# Fitting a minibinder to a NusB-family domain

The starting design is a 76-residue minibinder that lays its second helix across a NusB/RsmB/TIM44 domain-containing protein from Acholeplasmataceae.

Target sequence: MEDKIARIKAMIYLYNADINNELDLDAKFIKEKCNDKLAYSIIIGTLMKLDSIDFLINKYITNYSLNRLNYVTRSIVRSATYELIYTDAKPEVVINTALDLCHEYTELEHGESSRLVNSLLDRIYKETKDGRS

Starting binder: MSEEVERRFRDLIDRFMDKYPEMVGSEGDFDFAYIAFQLAVKKKFSGLSEEERRELLDRYEGYFRERFEEILRRKQ

The predicted pose of the binder on its target:
């Protein structure tokens, strides 16, 4: 599925930038590295809104902080939060894809990452975009 | 590094490429594919040290690239 591939590419970019302390917004550099239009849009949007996204994650995460998430999980949640809040992507598609990425790239045992991500993203969406705040 | 571990590593490359052929759209996609593969290695070969995983990655990067290029050629 092309949309899932785009989300994987965005996650990989954000992960690699994070581990190298290169989360700065450089649209020309990003365009050179990423030809996929949806992936590019997610990367740019996430970096443009990064402070707001990180604030929302820290506000609604329970028993953790953003900085204690492993780099892969952090990148998944950041890019998913961008899509939930700042795009018209269907929330169930965004969340289910994020869970798939957790299973494929970071889940070790017991589904702990997937449960945390599901709960966190659902709360972020419901408390911000759904108009119930 | 044991022959069995190296066989499992090559098998992981082949299965990864079979699973994600849509990720291979152009030469520019190599870095995305390779980093995604590195994450899969960290998960699937978690019993090895970080040094041992890096050694396997370095040793088989050429094999990985060859498989990547084969998929890219099939889409031409």
């Amino acid at each position: 599925m092309e949309d899932k591939i785009a989300r994987i590419k965005a996650m990989i970019y954000l992960y690699n930038a994070d581990i190298n302390n290169e989360l700065d917004l450089d649209a020309k550099f990003i365009k050179e590295k990423c030809n996929d239009k949806l992936a590019y849009s997610i990367i740019i949007g996430t970096l443009m809104k990064l402070d707001s996204i990180d604030f929302l994650i820290n506000k609604y995460i329970t028993n953790y902080s953003l900085n204690r998430l492993n780099y892969v999980t952090r990148s998944i949640v950041r890019s998913a939060t961008y899509e939930l809040i700042y795009t018209d992507a269907k929330p169930e598609v965004v969340i289910n894809t994020a869970l798939d990425l957790c299973h494929e790239y970071t889940e070790l045992e017991h589904g702990e990452s997937s449960r945390l991500v599901n709960s966190l993203l659902d709360r972020i969406y419901k408390e911000t975009k759904d108009g119930r705040s | 590094m044991s022959e069995e571990v190296e066989r499992r590593f090559r098998d992981l490359i082949d299965r990864f490429m079979d699973k994600y052929p849509e990720m291979v759209g152009s030469e520019g996609d190599f870095d995305f594919a390779y980093i995604a593969f590195q994450l899969a290695v960290k998960k699937k070969f978690s019993g090895l040290s970080e040094e041992e995983r890096r050694e396997l990655l370095d040793r088989y990067e050429g094999y990985f690239r060859e498989r990547f290029e084969e998929i890219l050629r099939r889409k031409q």

Along that helix, the binder's Phe32, Ile35, Ala36 and Leu39 cover a largely hydrophobic target surface around Ile12, Tyr15 and Tyr105. At either end, Asp29 forms a salt bridge with the target's Lys9, and Lys43 hydrogen-bonds to the backbone of the target's His103. The binder's first helix and the following loop add a rim: Lys19 and Tyr20 engage the target's Glu104, while Glu22 and Met23 rest against its Ile5 and Ile8.

All structures and binding effects here come from computation rather than measurement. Each round is compared with the baseline, the best design up to that point.

## The rim and the central helix

Round 1 puts glycine in place of Lys19 and leucine in place of Asp31. Predicted affinity turns out much lower, and the binder has no reliable placement on the target. Asp31 only grazed the target's Lys33, whereas Lys19 made a salt bridge with its Glu104. Glycine cannot pair charges and also tends to loosen helices, making it the likelier culprit, though the substitutions are not tested apart.

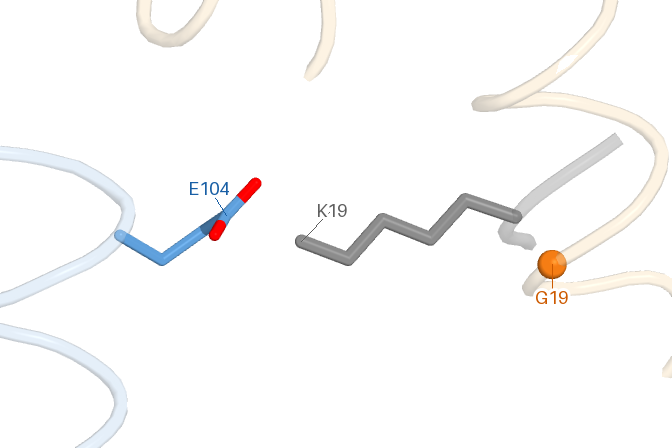
Glycine in place of Lys19 near the target's Glu104, with the old side chain gray, the new one orange and target residues blue. Dashes in these pictures mark polar contacts in a single prediction; the text follows the consensus of the predictions, so the two can differ.

With tyrosine in place of Met23 and isoleucine in place of Phe32 in round 2, modelled binding falls. Tyr23 keeps the target's Ile8, reaches Ile5 and hydrogen-bonds to Tyr105. But Ile32 retains only the target's Lys9 and Ile12, giving up Tyr13, Lys33 and Cys34. A compact, branched side chain apparently cannot cover what the flat ring did.

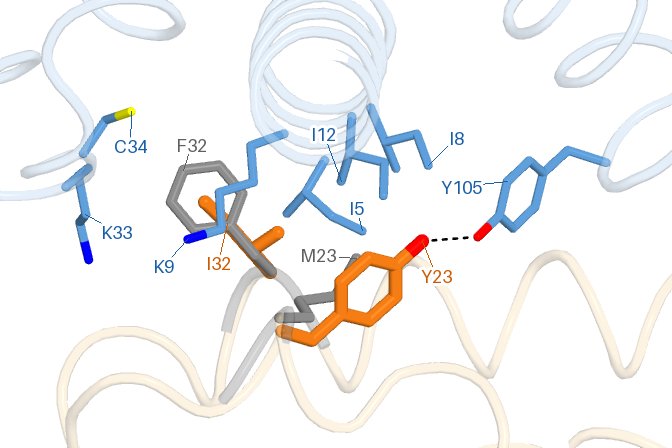
Tyrosine in place of Met23 and isoleucine in place of Phe32, with target residues including Ile8, Ile12 and Tyr105.

Round 3 brings methionine in place of Ile35 and isoleucine in place of Ala40, and the predicted association seems to improve. Met35 stays against the target's Ile12 and Tyr15 but lets go of Asn16. Ile40 reaches the target's Tyr105, where alanine had no lasting contact. The binder's Ala36 now meets that ring too, and Lys43 picks up the target's Leu108. Better burial of Tyr105 is a plausible explanation, and both substitutions join the baseline.

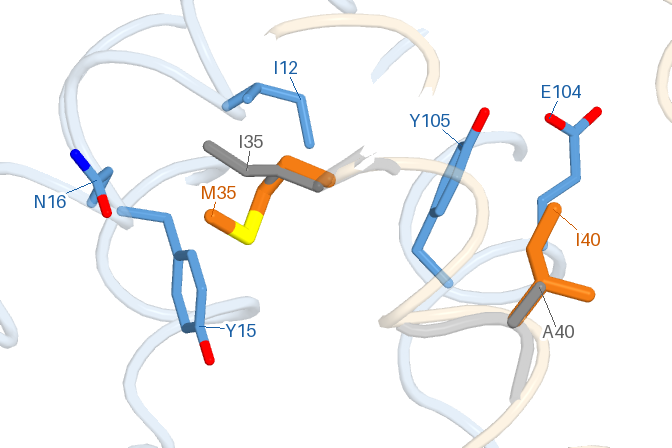
Methionine in place of Ile35 and isoleucine in place of Ala40, near the target's Ile12, Tyr15 and Tyr105.

## The loop and the ends of the second helix

Binding-wise, round 4's variant, with tyrosine in place of Glu22 and asparagine in place of Asp29, is predicted to be badly impaired. Glu22 lay against the target's Met1 and Ile5, while tyrosine keeps only Ile5. Asn29 still hydrogen-bonds to the target's Lys9, but a neutral amide cannot form a salt bridge, which may be the larger cost. The binder's Lys43 also loses the target's Leu108.

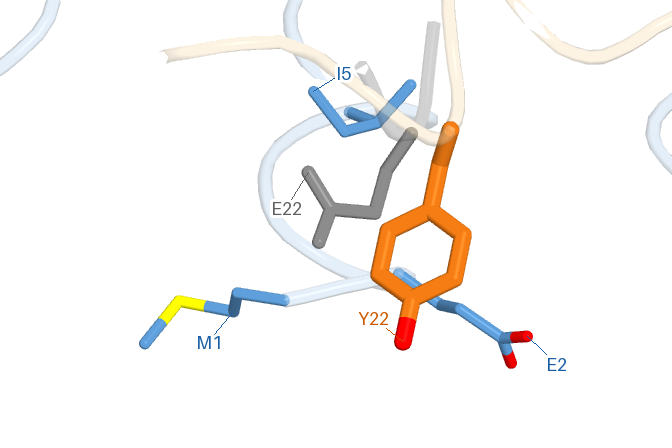
Tyrosine in place of Glu22, beside the target's Met1, Glu2 and Ile5.

In round 5, alanine goes in place of Ser26 and glutamate in place of Lys43. Computed affinity comes out far lower. Position 26 just brushes the target's Asn35 either way. Lys43, however, donated hydrogen bonds to the target backbone at His103 and Glu107 and lay along Glu107 and Leu108. Glutamate hardly engages this stretch, probably because it has no hydrogen to offer backbone carbonyls and faces like charges on the target's Glu104 and Glu107.

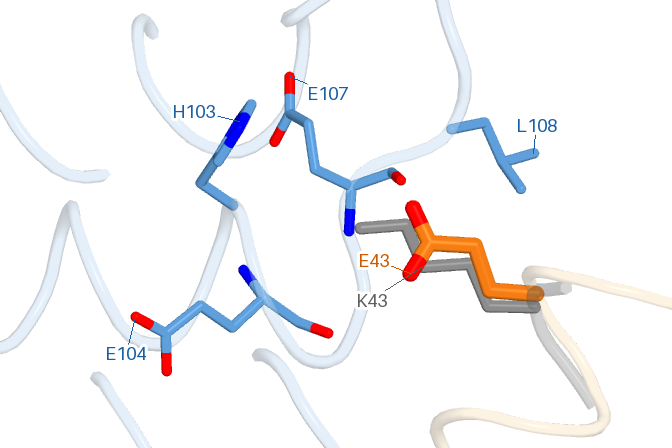
Glutamate in place of Lys43, with the target's His103, Glu104, Glu107 and Leu108.

With lysine in place of Glu22 and phenylalanine in place of Leu39 in round 6, predicted binding drops. Lys22 makes only glancing contact with the target's Met1, Glu2 and Ile5. Phe39 keeps leucine's partners on the target, Tyr15, Val72 and Tyr105, and adds Met11. The ring may crowd a site that leucine already fills, or the reversed charge at 22 may be responsible; the contacts do not settle it.

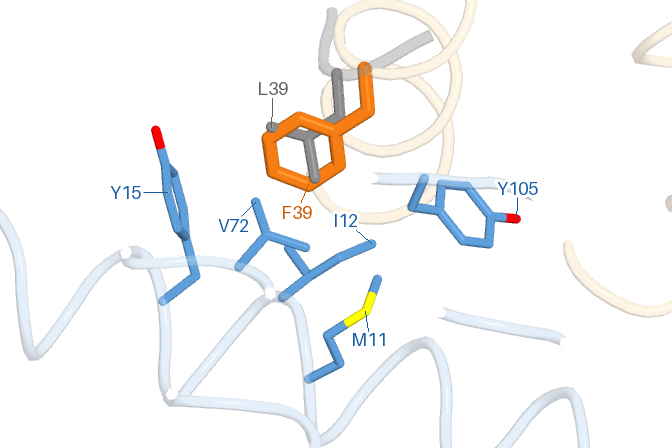
Phenylalanine in place of Leu39, among the target's Met11, Tyr15, Val72 and Tyr105.

Round 7 has histidine in place of Tyr20 and aspartate in place of Gly28, and the modelled association seems to deteriorate. His20 preserves the hydrogen bond to the target's Glu104, but the smaller ring no longer touches its Ile8, and the binder's Met23 loses Ile8 as well. Position 28 stays marginal, moving from near the target's Lys33 toward Asn35. This suggests that Tyr20 is useful for its hydrophobic surface as well as its hydroxyl.

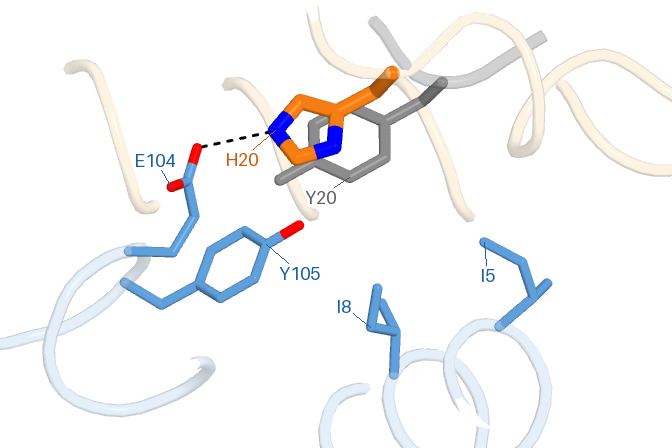
Histidine in place of Tyr20, near the target's Ile8, Glu104 and Tyr105.

Round 8's variant carries isoleucine in place of Glu22 and alanine in place of Asp29. Its predicted binding is severely impaired, with no trustworthy docked arrangement. Glu22 had touched the target's Met1 and Ile5, and alanine cannot replace Asp29's bridge to the target's Lys9. As in round 4, removing that charge accompanies a large loss, although position 22 changes both times.

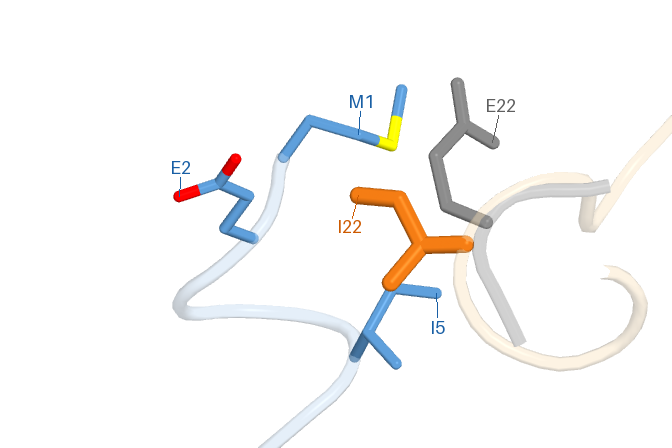
Isoleucine in place of Glu22, laid onto the baseline's pose beside the target's Met1, Glu2 and Ile5.

Following glycine in place of Glu22 and asparagine in place of Lys42 in round 9, predicted affinity turns out higher. Gly22 gives up the target's Met1 and only skims Ile5, and position 42 has no persistent target contact before or after. The contacts do not explain the gain, though glycine might let the loop bend more comfortably. Both substitutions are carried forward.

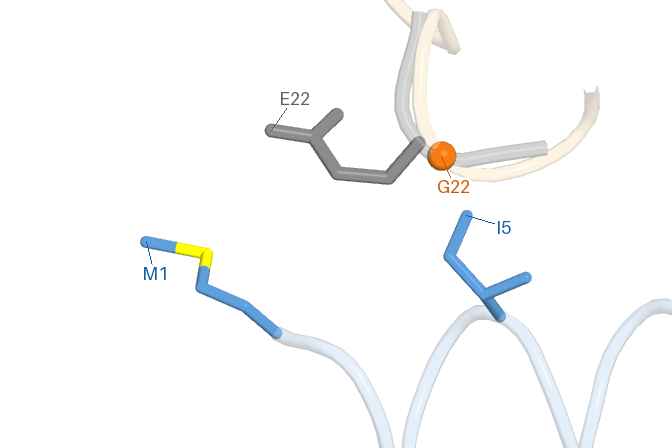
Glycine in place of Glu22, next to the target's Met1 and Ile5.

## Around the target's Glu104 and Ile8

With tyrosine in place of Phe16 and arginine in place of Lys43 in round 10, computed binding rises. Tyr16 comes just within reach of the target's Tyr105, which phenylalanine did not hold. In this baseline, Lys43 bonded to the target backbone at His103 and touched Glu107 and Leu108. Arg43 instead bonds to the backbone at Glu104 and Glu107 and lies along the whole stretch from Glu104 to Leu108.

Arginine's broad, charged tip can donate hydrogen bonds in several directions, which probably suits this acidic end of a target helix. The binder's Tyr20 and Ile40 also settle against the target's Glu104, although Tyr20 loses a hydrogen bond to Tyr105. Both substitutions enter the baseline.

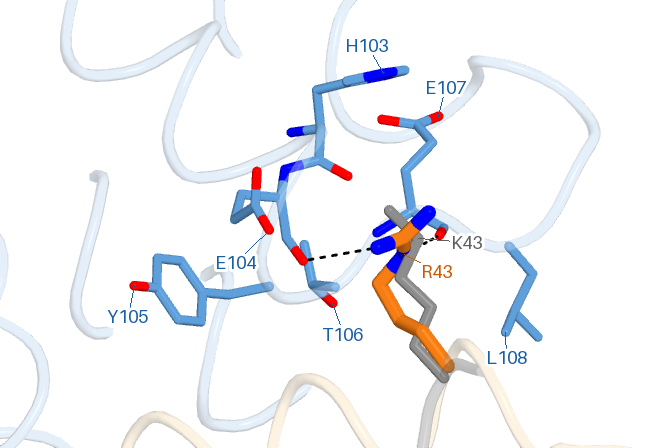
Arginine in place of Lys43, along the target's His103 to Leu108.

Round 11 places histidine at Lys19 and tyrosine at Arg43, and the predicted association seems to deteriorate sharply. His19, shorter and mostly uncharged, forfeits the salt bridge with the target's Glu104. Tyr43 leans on the target's Thr106, Glu107 and Leu108 but makes none of arginine's backbone hydrogen bonds. The binder's Tyr20 and Ile40 also stop pressing against Glu104, so that residue loses support from several sides.

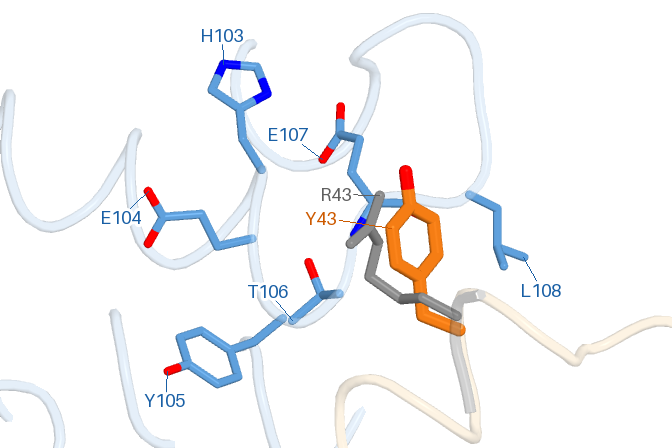
Tyrosine in place of Arg43, with the target's His103 to Leu108.

Binding-wise, round 12's variant, with phenylalanine in place of Met23 and glycine in place of Ser46, is modelled as greatly impaired. Phe23 meets the same target residues as methionine, Ile5, Ile8 and Lys9, and Gly46 loses only a faint touch on the target's Leu108. These contacts leave the size of the drop unexplained. A rigid ring may fit less well than flexible methionine, or glycine may loosen the loop after the second helix.

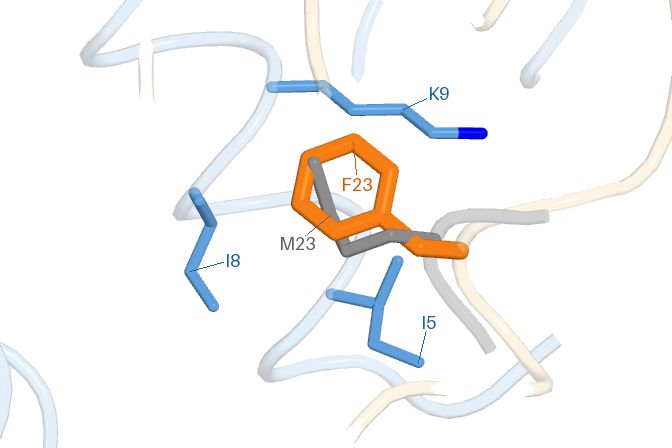
Phenylalanine in place of Met23, against the target's Ile5, Ile8 and Lys9.

After valine in place of Ala36 and leucine in place of Arg43 in round 13, expected affinity is much lower. Val36 touches the target's Ile12 and Tyr105, as alanine did. Leu43 reaches the target's Tyr105, Thr106 and Leu108, but its side chain cannot hydrogen-bond. The rim shifts too: Lys19 loses its salt bridge, and Tyr20 pulls back from the target's Ile8 and Glu104 while regaining its bond to Tyr105. Valine's extra bulk might be levering the surfaces apart.

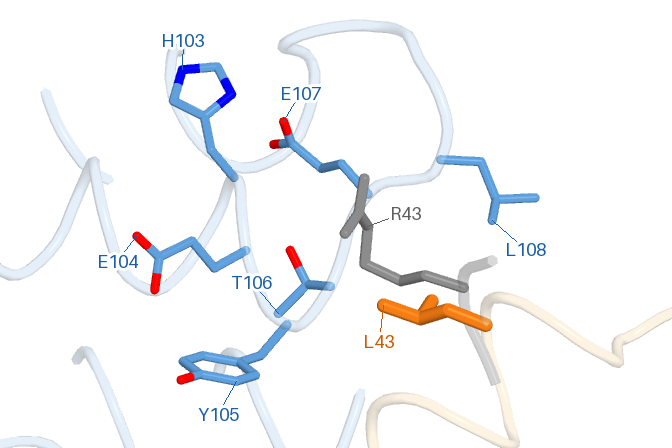
Leucine in place of Arg43, facing the target's His103 to Leu108.

With glycine in place of Tyr20 and serine in place of Arg43 in round 14, predicted binding falls steeply. Gly20 abandons the target's Ile8 and Glu104. Ser43 keeps a hydrogen bond to the target backbone at Glu107 but is too small to cover the surrounding residues. The loosening seems to spread, as the binder's Lys19, Met23 and Ser26 lose their contacts with the target's Glu104, Ile5 and Asn35, respectively.

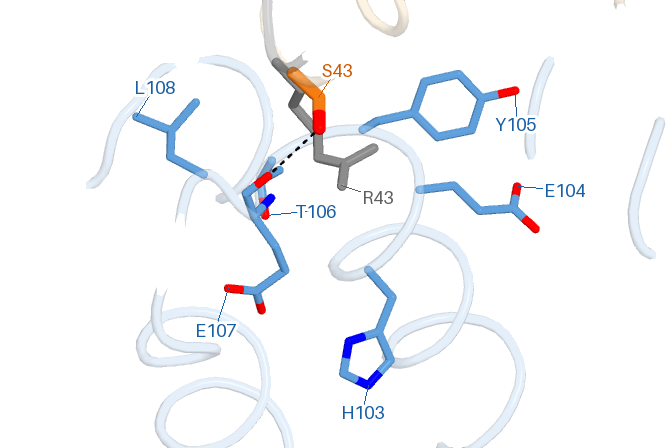
Serine in place of Arg43, near the target's His103 to Leu108.

## Across the binding face

Round 15 uses threonine in place of Phe32 and asparagine in place of Arg43, and the computed association appears to weaken. Like isoleucine earlier, Thr32 reaches only the target's Lys9 and Ile12. Asn43 hydrogen-bonds to the target backbone at His103 and Glu104 but lacks arginine's broad contact, hinting that hydrogen bonds alone are not enough. The binder also loses Asp29's salt bridge and Ala36's contact with the target's Tyr105.

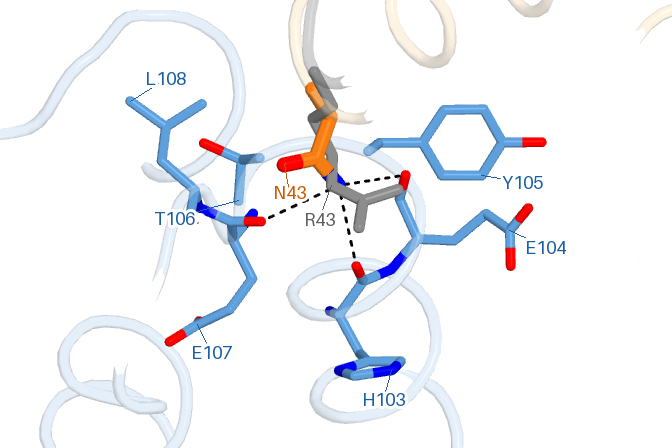
Asparagine in place of Arg43, beside the target's His103 to Leu108.

In round 16, the variant with glutamine in place of Lys19 and proline in place of Ala36 is predicted to be heavily impaired, and no convincing complex emerges. Glutamine lacks the charge that paired with the target's Glu104. Proline cannot donate a backbone hydrogen bond, so it probably distorts the helix just where alanine sat against the target's Ile12 and Tyr105.

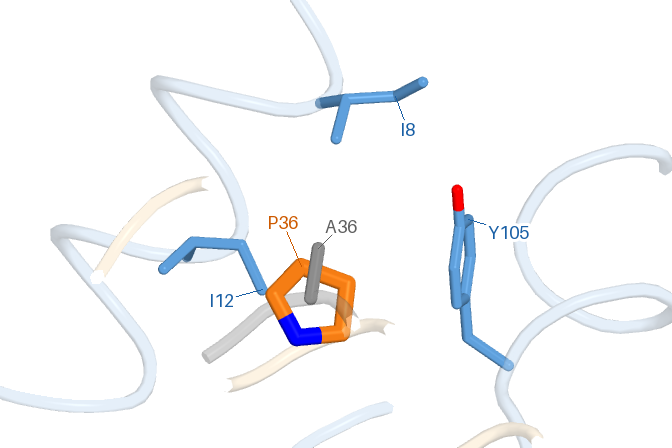
Proline in place of Ala36, near the target's Ile8, Ile12 and Tyr105.

With lysine in place of Tyr20 and valine in place of Met23, round 17's predicted affinity turns out far lower. Lys20 gains a salt bridge with the target's Glu104 but leaves Ile8. The shorter Val23 holds the target's Ile8 while losing Ile5 and Lys9. The binder's Ser26 and Ile40 also let go of the target's Asn35 and Glu104. A new charge pair apparently cannot make up for the lost hydrophobic cover.

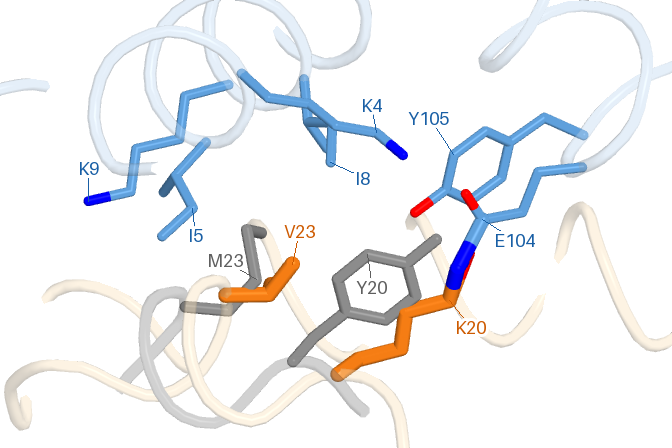
Lysine in place of Tyr20 and valine in place of Met23, with target residues including Ile5, Ile8, Lys9 and Glu104.

## What this target wants

The best design is the baseline from round 10, carrying Tyr16, Gly22, Met35, Ile40, Asn42 and Arg43. It has a confidently modelled interface and is predicted to bind far better than the start.

Final binder: MSEEVERRFRDLIDRYMDKYPGMVGSEGDFDFAYMAFQLIVNRKFSGLSEEERRELLDRYEGYFRERFEEILRRKQ

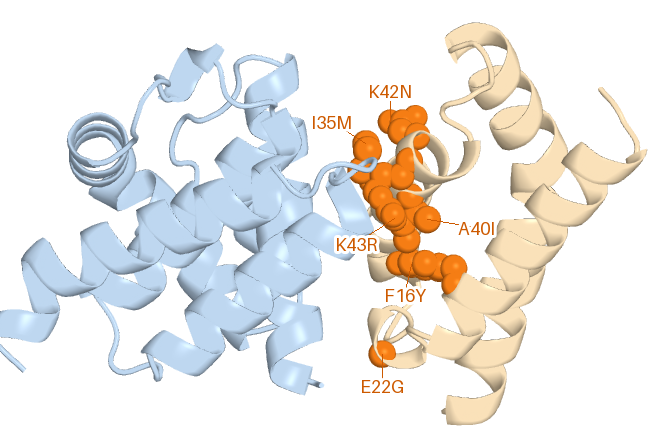
The whole final complex, with the target pale blue, the binder pale orange and side chains that differ from the start as orange spheres.

Because the substitutions came in pairs, individual preferences remain inferences. The predictions favor a hydrophobic helix face over the target's Ile12, Tyr15 and Tyr105: a broad ring at binder position 32, methionine at 35, little alanine at 36, leucine at 39 and isoleucine at 40. At the rim, they favor Tyr20 and flexible Met23 covering the target's Ile8, with no side chain needed at 22.

Around that core, they favor complementary charges: Asp29 for the target's Lys9, Lys19 for its Glu104, and Arg43 to both hydrogen-bond with and cover the stretch from Glu104 to Leu108. They argue against removing or reversing those charges, shrinking positions 20, 23 or 32, and putting valine or proline at 36. Larger rings at 23 and 39 bring no predicted benefit in the pairings tried, even when they reach more of the target.